# Reading a minibinder's interface with an acyl carrier protein

The target was an acyl carrier protein from Actinomycetes, possibly one domain of a larger protein. The site centred on a helix bearing both hydrophobic and acidic side chains, with a loop at each end.

Target sequence: MNDSISARVRAIVGRLAKVDREIGGDDRLIEDLGLSSMALVELSVALESEFDLQPVGGDEAPADLATVADLEKLIAAAQSSATPAI

Starting binder, 91 residues: NLSPEELEEALEEFRRLKRLLARRYRKKARRVYGNPGASEEEKRRLRRIKRNAKRFMRREAREIGDEDAEEIVEEFEEAMDEIDEEAEANQ

Predicted starting complex, target first:
């Protein structure tokens, strides 16, 4: 896992989650951090700006983001390649 | 039902989200309309982004259930159309 990406993601998540503790990779975005649907959209926009992401699939909530670590993995993959190698 | 404090927090968050989504869309619209070679796929994607943003804002306003949230949605929808006009004028 890229530690620079992890630190930047967790800083953004921490601002939005308003929890009074460190963010861990095993924290679930909804169940543990309490992010609302509006906050999840705010998170996605903030991450897009921070990492200069292209809009992938346009969209709204990504389908498979249960935890902070899942989010970090998605971003690391996106920064490695805009189109995955076959 | 939300308490008065919870409602005010939700409305403030909703206004912030309106501004965030409009600003994000303006950046995308300027990129697409400012590029004479923009593909039809890029234009379709821009239209989809706009439609999905409007639908999301409408859904959130219904969840809040307040007339001020409906006004925020109306302002958002007007802003999205104005953004397209601005971006086209600046080609």
């Amino acid at each position: 896992m890229n530690d620079s990406i992890s630190a930047r993601v967790r800083a953004i998540v921490g601002r939005l989650a308003k929890v009074d503790r460190e963010i861990g990779g095993d924290d679930r975005l909804i169940e543990d951090l309490g992010l609302s649907s509006m906050a999840l959209v705010e998170l996605s926009v903030a991450l897009e700006s921070e990492f200069d992401l292209q809009p992938v699939g346009g969209d709204e909530a990504p389908a498979d983001l249960a935890t902070v670590a899942d989010l970090e993995k998605l971003i690391a993959a996106a920064q490695s390649s805009a189109t995955p190698a076959i | 039902n939300l308490s008065p404090e919870e409602l005010e927090e939700a409305l403030e968050e909703f206004r912030r989200l309106k501004r965030l989504l409009a600003r994000r869309y303006r950046k995308k619209a300027r990129r697409v309309y400012g590029n004479p070679g923009a593909s039809e796929e890029e234009k379709r994607r821009l239209r989809r982004i706009k439609r999905n943003a409007k639908r999301f804002m409408r859904r959130e306003a219904r969840e809040i259930g307040d007339e001020d949230a409906e006004e925020i949605v109306e302002e958002f929808e007007e802003a999205m159309d104005e953004i397209d006009e601005e971006a086209e004028a600046n080609q």

The binder's first two helices met the target between its Ser37 and Glu48. All structures and binding changes below were computed, and none was checked by experiment. Each candidate was compared with the reference, the best design up to that point. Residues belong to the binder unless marked as the target's.

## Tyrosine in place of Arg16, leucine in place of Arg24

Both arginines sat on helix 1. Arg16 formed a salt bridge with target Glu42, while Arg24 paired with target Glu48 and lay against target Val45. The candidate ranked far lower and was dropped. It had no reliable bound pose, plausibly because neutral side chains could not complement those acids, though neither replacement was tested alone.

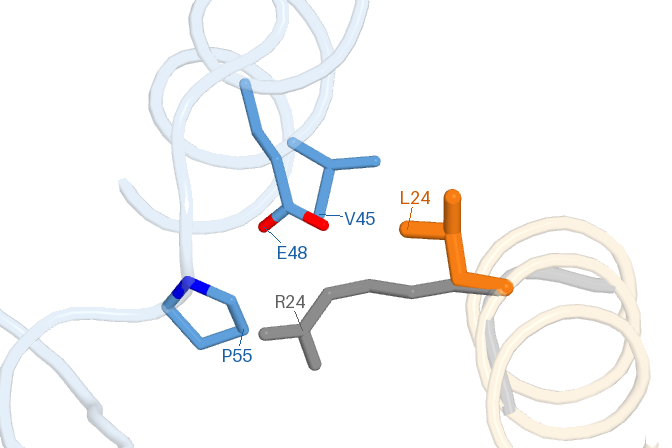
Leucine (orange) in place of Arg24 (gray), laid onto the earlier design's pose, with target Val45, Glu48 and Pro55 in blue. In every panel, a dashed line is a polar contact in that particular model; the text follows the consensus of the predictions, so the two can differ.

## Asparagine in place of both Glu13 and Arg55

Glu13, on helix 1, touched target Met38 and sat near the like charge of target Glu42. Arg55, on helix 2, had no steady contact. The pair was predicted to be harmful and was discarded. The binder could not be placed with confidence, and the old contacts offered no clear explanation.

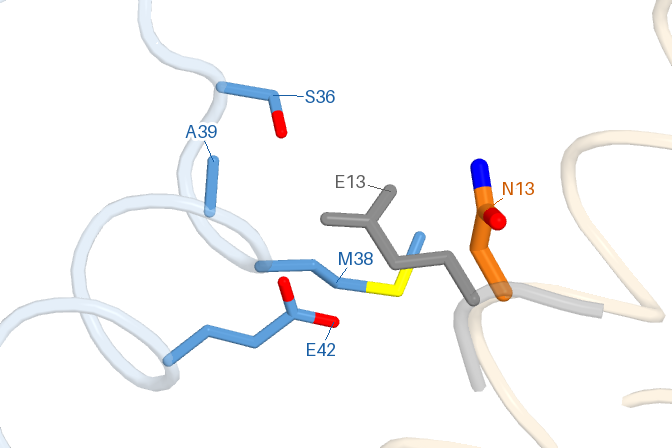
Asparagine in place of Glu13, with target Ser36, Met38, Ala39 and Glu42.

## Asparagine in place of Leu17

Leu17, on helix 1, rested against target Met38 and Val41. Predicted affinity fell sharply, so leucine stayed. No dependable pose emerged. A polar amide is costly to bury without hydrogen-bond partners, which probably made it a poor match for this hydrophobic patch.

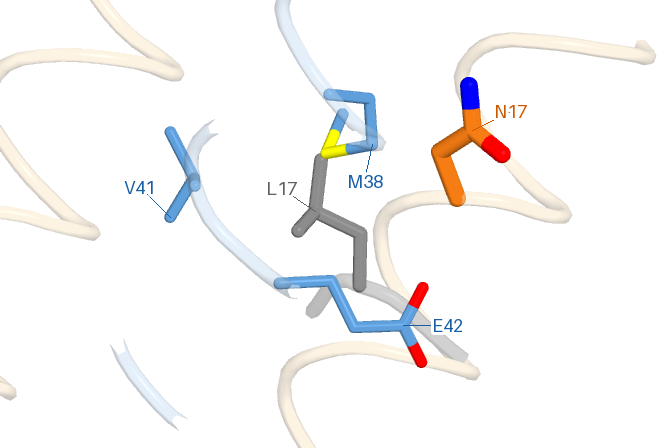
Asparagine in place of Leu17, with target Met38, Val41 and Glu42.

## Leucine in place of Ile49, arginine in place of Glu63

Neither of these helix 2 residues touched the target consistently. The candidate ranked higher and became the reference. Leu49 still had no steady contact and Arg63 only grazed target Ser37, so the contacts explained little. Less negative charge near an acidic target may have helped, but the credit belonged to the pair.

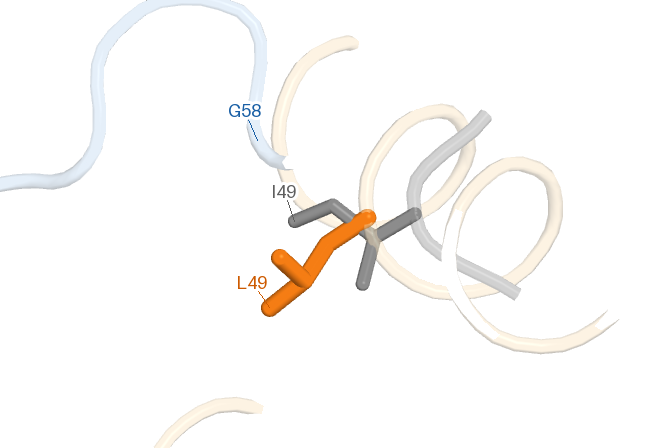
Leucine in place of Ile49, with target Gly58.

## Proline in place of Glu13

In this reference, Glu13 hydrogen-bonded to target Ser36 while still lying against target Met38 and near target Glu42. The replacement was predicted to be very harmful and was rejected. The bound arrangement became uncertain. Proline lacks the backbone NH used in helical hydrogen bonding, so it likely disturbed helix 1.

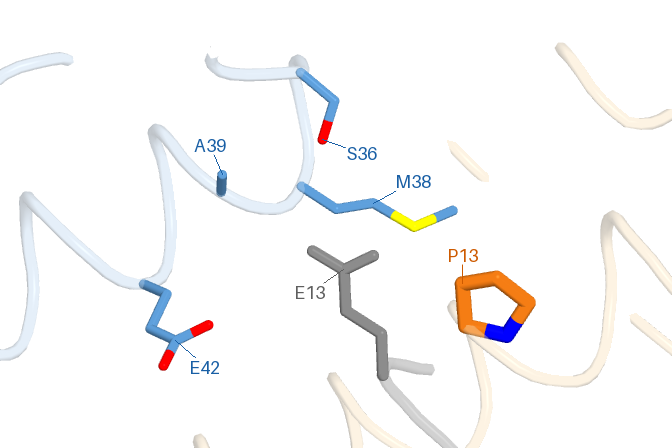
Proline in place of Glu13, with target Ser36, Met38, Ala39 and Glu42.

## Aspartate in place of Ala53

Ala53, on helix 2, had no lasting target contact. Predicted affinity rose, and aspartate was carried forward. Asp53 hydrogen-bonded to the backbone of target Gly58, and Phe56 settled against that same glycine. Glycine leaves its backbone accessible, so a short polar side chain may have been well suited to holding this loop.

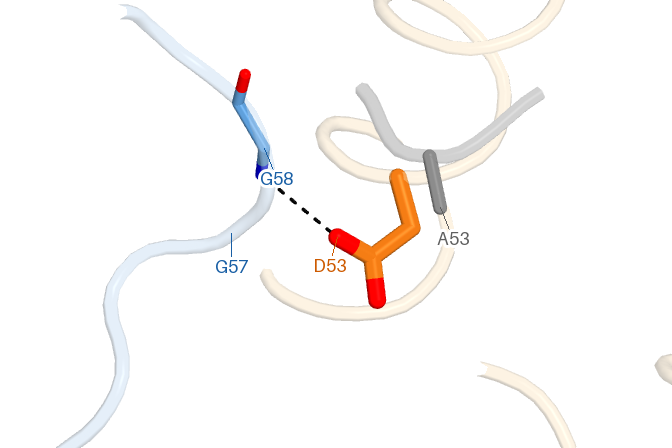
Aspartate in place of Ala53, with target Gly57 and Gly58.

## Aspartate in place of Asn52

Neighbouring Asn52 hydrogen-bonded to the backbone of target Val56 and touched target Gly57. The candidate ranked about level, leaving the reference unchanged. Asp52 contacted target Gly57 and Glu60, and the old bond gave way to a backbone-to-backbone one with target Asp59. Repulsion from target Asp59 and Glu60 may have offset any benefit.

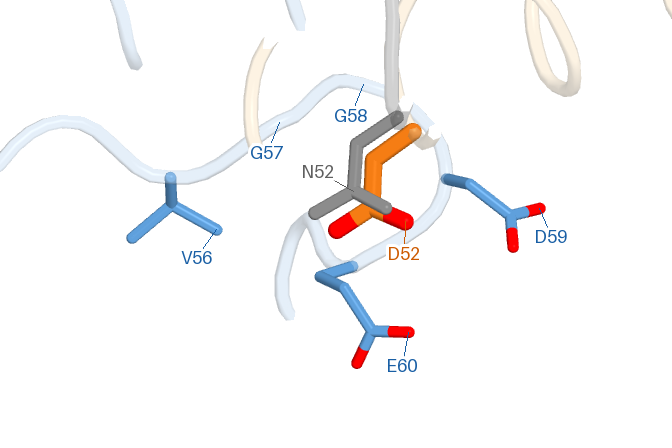
Aspartate in place of Asn52, with target Val56 through Glu60.

## Tyrosine in place of Lys28

Lys28, on helix 1, had initially paired with target Glu48 but now lay against target Pro55. Tyrosine was predicted to be helpful and joined the reference. It met the same proline, while Phe56 gained contact with target Ser37. Flat groups often stack well on proline, so the ring probably offered a better surface than lysine's flexible chain.

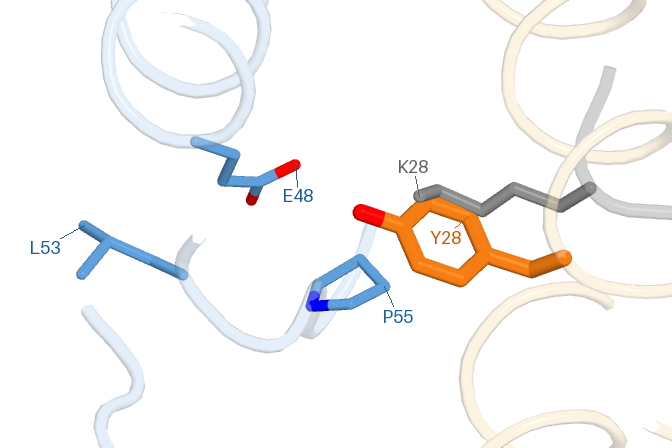
Tyrosine in place of Lys28, with target Glu48, Leu53 and Pro55.

## Tyrosine in place of Leu20

Leu20, on helix 1, spanned target Glu42 and Val45. This candidate ranked lower and was set aside. Tyr20 kept only the contact with target Glu42, suggesting that its larger ring fitted poorly beside the valine. A new hydrogen bond from Tyr28 to target Glu48 apparently did not compensate.

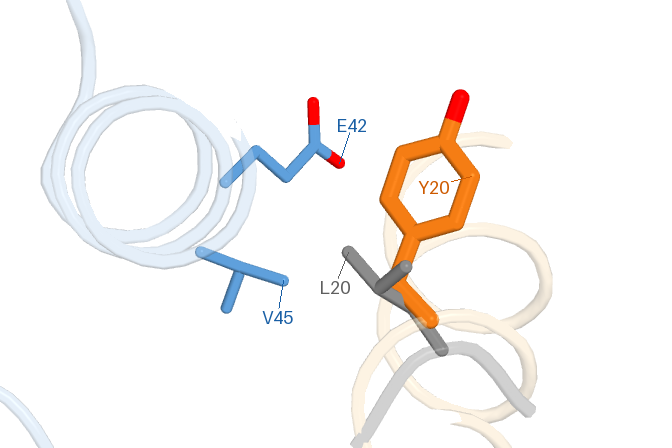
Tyrosine in place of Leu20, with target Glu42 and Val45.

## Arginine in place of Tyr28

Tyr28 leaned on target Pro55. Predicted affinity hardly moved, and tyrosine was retained. Arg28 preserved that contact and hydrogen-bonded to the backbone of target Leu53. Its flat guanidinium group and extra bond may together have stood in for the aromatic ring.

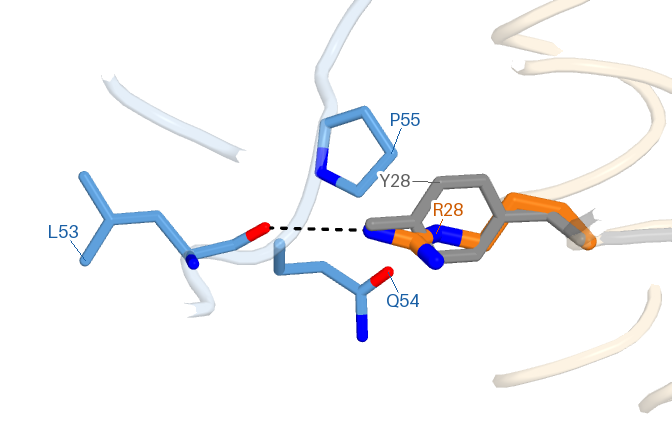
Arginine in place of Tyr28, with target Leu53, Gln54 and Pro55.

## Leucine in place of Arg45, serine in place of Asp53

Arg45, on helix 2, brushed target Gln54 and Thr83, while Asp53 bonded to the backbone of target Gly58. Predicted affinity fell, and neither replacement was kept.

Leu45 reached target Pro55 and Tyr28 bonded to target Glu48, but Ser53 found no steady partner. Asn52 lost its bond to target Val56, and Phe56 left target Ser37 and Gly58. A looser hold on the loop was a plausible cause, although either replacement could have contributed.

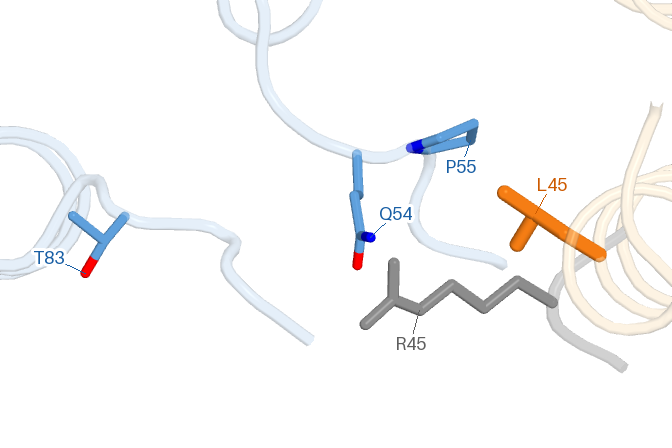
Leucine in place of Arg45, with target Gln54, Pro55 and Thr83.

## Leucine in place of both Phe14 and Glu70

Phe14, on helix 1, touched target Met38, whereas Glu70, on helix 3, had no regular contact. The pair was predicted to be harmless but brought no gain and was not adopted. Leu14 still met the methionine and Leu70 stayed out of the interface, which likely explained the tie.

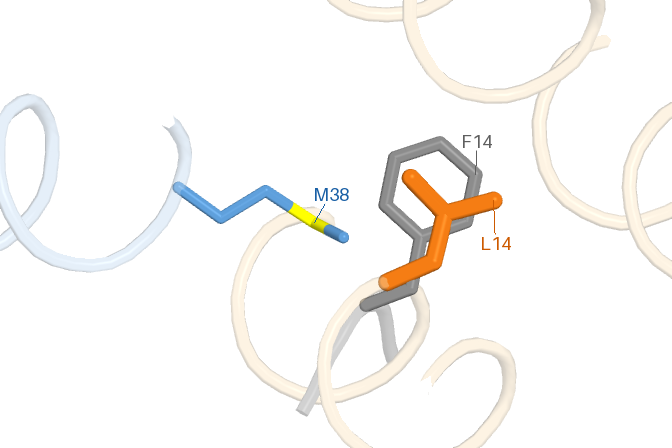
Leucine in place of Phe14, with target Met38.

## Lysine in place of Glu13

Glu13 still lay against target Met38, close to acidic target Glu42. The ranking was essentially unchanged, so glutamate remained. Lys13 lost the methionine contact and approached target Lys18, while Leu17 came off target Val41. Reversing the charge seemed to exchange one repulsion for another.

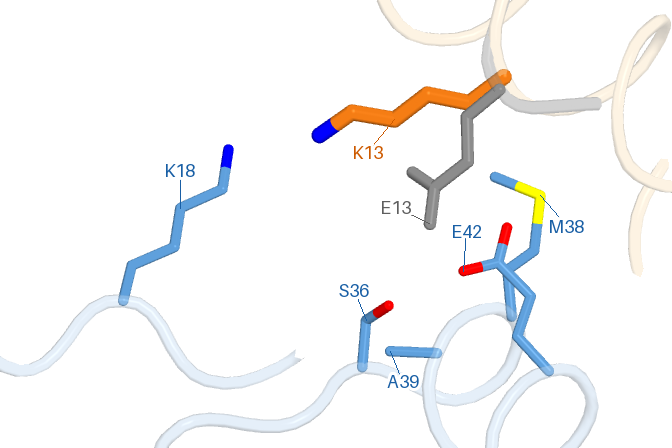
Lysine in place of Glu13, with target Lys18, Met38 and Glu42.

## Isoleucine in place of Arg45, tyrosine in place of Arg55

Arg45 made glancing contact with target Gln54 and Thr83, as Arg55 did with target Glu60. Predicted affinity held steady, and the reference stood. Ile45 nestled against target Gln54 and Pro55, Tyr55 had no consistent partner, and Arg24 added packing against target Glu48. Extra contact at this edge appeared to be worth little.

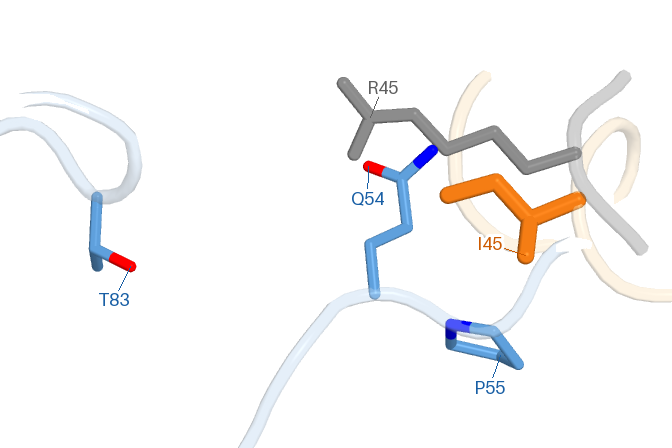
Isoleucine in place of Arg45, with target Gln54, Pro55 and Thr83.

## Phenylalanine in place of Leu21, leucine in place of Tyr28

Leu21, on helix 1, only just reached target Val41 and Val45, and Tyr28 rested on target Pro55. Together the replacements were predicted to be harmful, and both were dropped.

Phe21 engaged target Val41 as Leu17 lost it, while Leu28 kept the proline contact. Asn52 switched its hydrogen bond from target Val56 to target Glu60, Arg24 bonded to that valine's backbone, and Phe56 left target Ser37. Either crowding at position 21 or losing the flat ring at 28 could have driven this rearrangement.

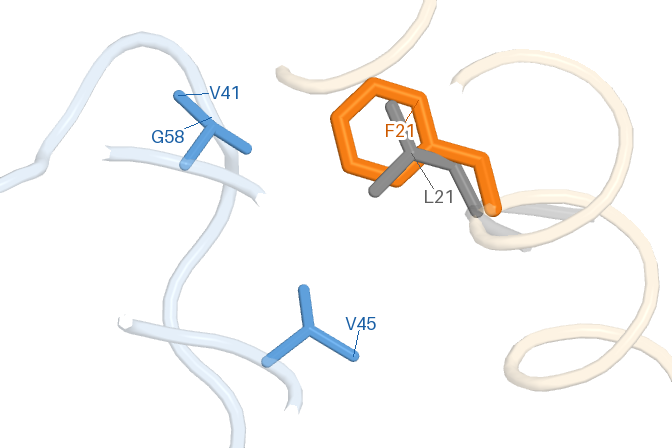
Phenylalanine in place of Leu21, with target Val41, Val45 and Gly58.

## Leucine in place of Arg63

Arg63 skimmed target Ser37 and Met38. The candidate ranked alongside the reference and was not taken up. Leu63 had no stable contact, suggesting that arginine itself was dispensable. The earlier gain could therefore have come from Leu49, from removing Glu63, or from both.

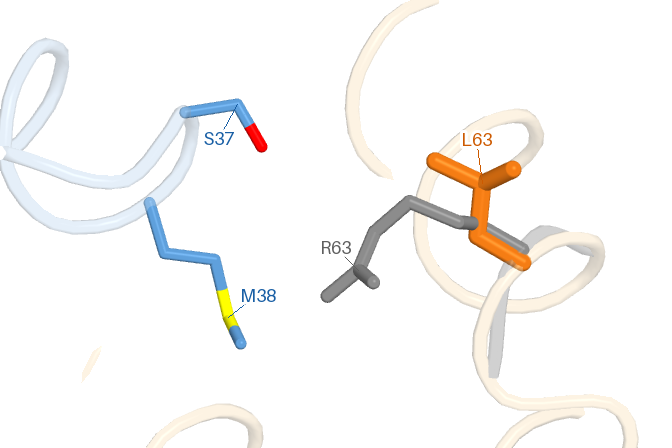
Leucine in place of Arg63, with target Ser37 and Met38.

## Tyrosine in place of Leu20, histidine in place of Tyr28

Leu20 covered target Glu42 and Val45, and Tyr28 covered target Pro55. Predicted affinity fell, so both stayed. His28 kept the proline contact and Arg63 hydrogen-bonded to target Ser37, but Tyr20 again missed target Val45. Since Tyr20 had ranked lower alone, it was the likelier cause, leaving histidine's effect unresolved.

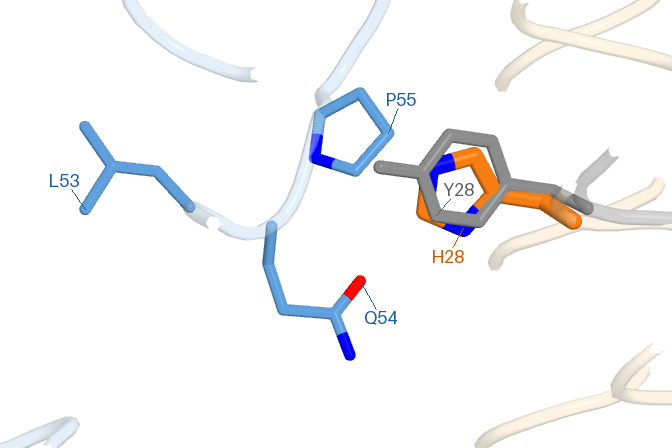
Histidine in place of Tyr28, with target Leu53, Gln54 and Pro55.

## Arginine in place of Asn52, glutamate in place of Asp53

Asn52 and Asp53 bonded to the target backbone at Val56 and Gly58, respectively, and Asn52 also touched target Gly57. The candidate ranked lower and was rejected.

Arg52 kept only the hydrogen bond, and Glu53 had no steady contact. Phe56 lost target Gly58 and Asp59, and Arg59 lost its salt bridge to that aspartate. Elsewhere, Arg24, Tyr28 and Arg63 added contacts with the target's Glu48, Leu53 and Ser37, respectively. The longer side chains may have kept the loop from lying close to helix 2.

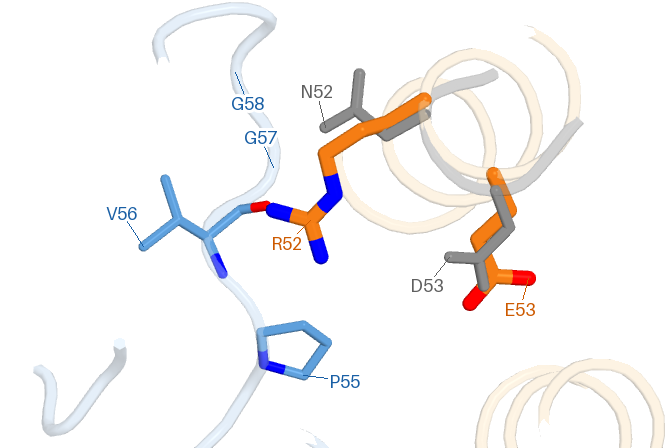
Arginine in place of Asn52 and glutamate in place of Asp53, with target Pro55 through Gly58.

## Leucine in place of Phe14

Phe14 lay against target Met38. On its own, this replacement was predicted to be harmless, with no advantage, so phenylalanine stayed. Leu14 maintained the contact, implying that a nonaromatic hydrophobic side chain could serve here.

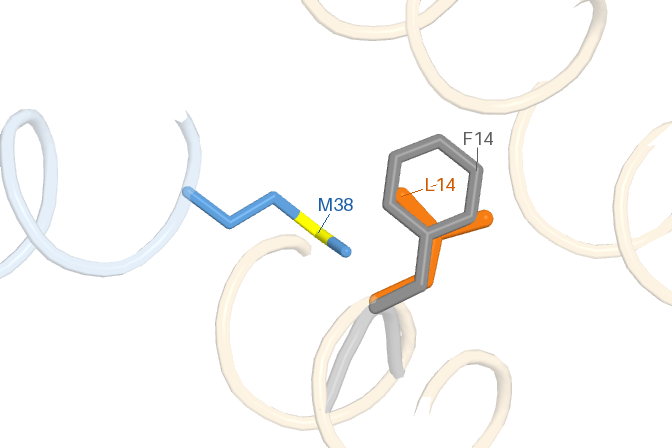
Leucine in place of Phe14, with target Met38.

## The resulting design

The best design carried tyrosine in place of Lys28, leucine in place of Ile49, aspartate in place of Ala53 and arginine in place of Glu63. It ranked far higher than the start, and its interface was predicted with confidence.

Final sequence: NLSPEELEEALEEFRRLKRLLARRYRKYARRVYGNPGASEEEKRRLRRLKRNDKRFMRREARRIGDEDAEEIVEEFEEAMDEIDEEAEANQ

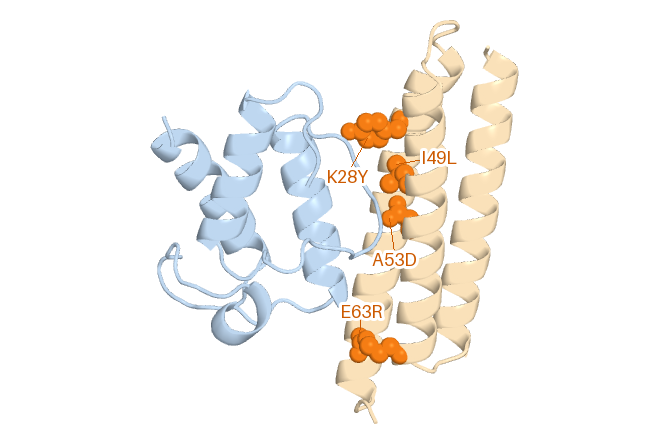
The final complex, with the target pale blue, the binder pale orange and side chains differing from the start as orange spheres.

## What this target wants from a binder

Along the target helix, the predictions favored hydrophobic cover for Met38, Val41 and Val45, supplied by the binder's Leu17, Leu20, Phe56 and either phenylalanine or leucine at 14. Polar contacts flanked this patch: Arg24 paired with target Glu48, and binder Glu60 hydrogen-bonded to target Ser37.

Along the following loop, they favored tyrosine or arginine at 28 against target Pro55, which Leu49 also touched in the final model. The short polar side chains of Asn52 and Asp53 bonded to the loop's backbone, and Arg59 paired with target Asp59. Positions 56, 59 and 60 were never varied, so their roles rested on modelled contacts alone.

The predictions argued against asparagine at 17, proline at 13 and tyrosine at 20. On the less direct evidence of paired replacements, they also discouraged removing Arg16 and Arg24 together, lengthening both 52 and 53, or giving up Asp53's backbone bond. New contacts at the edge did not make up for losing those on the helix patch or the loop.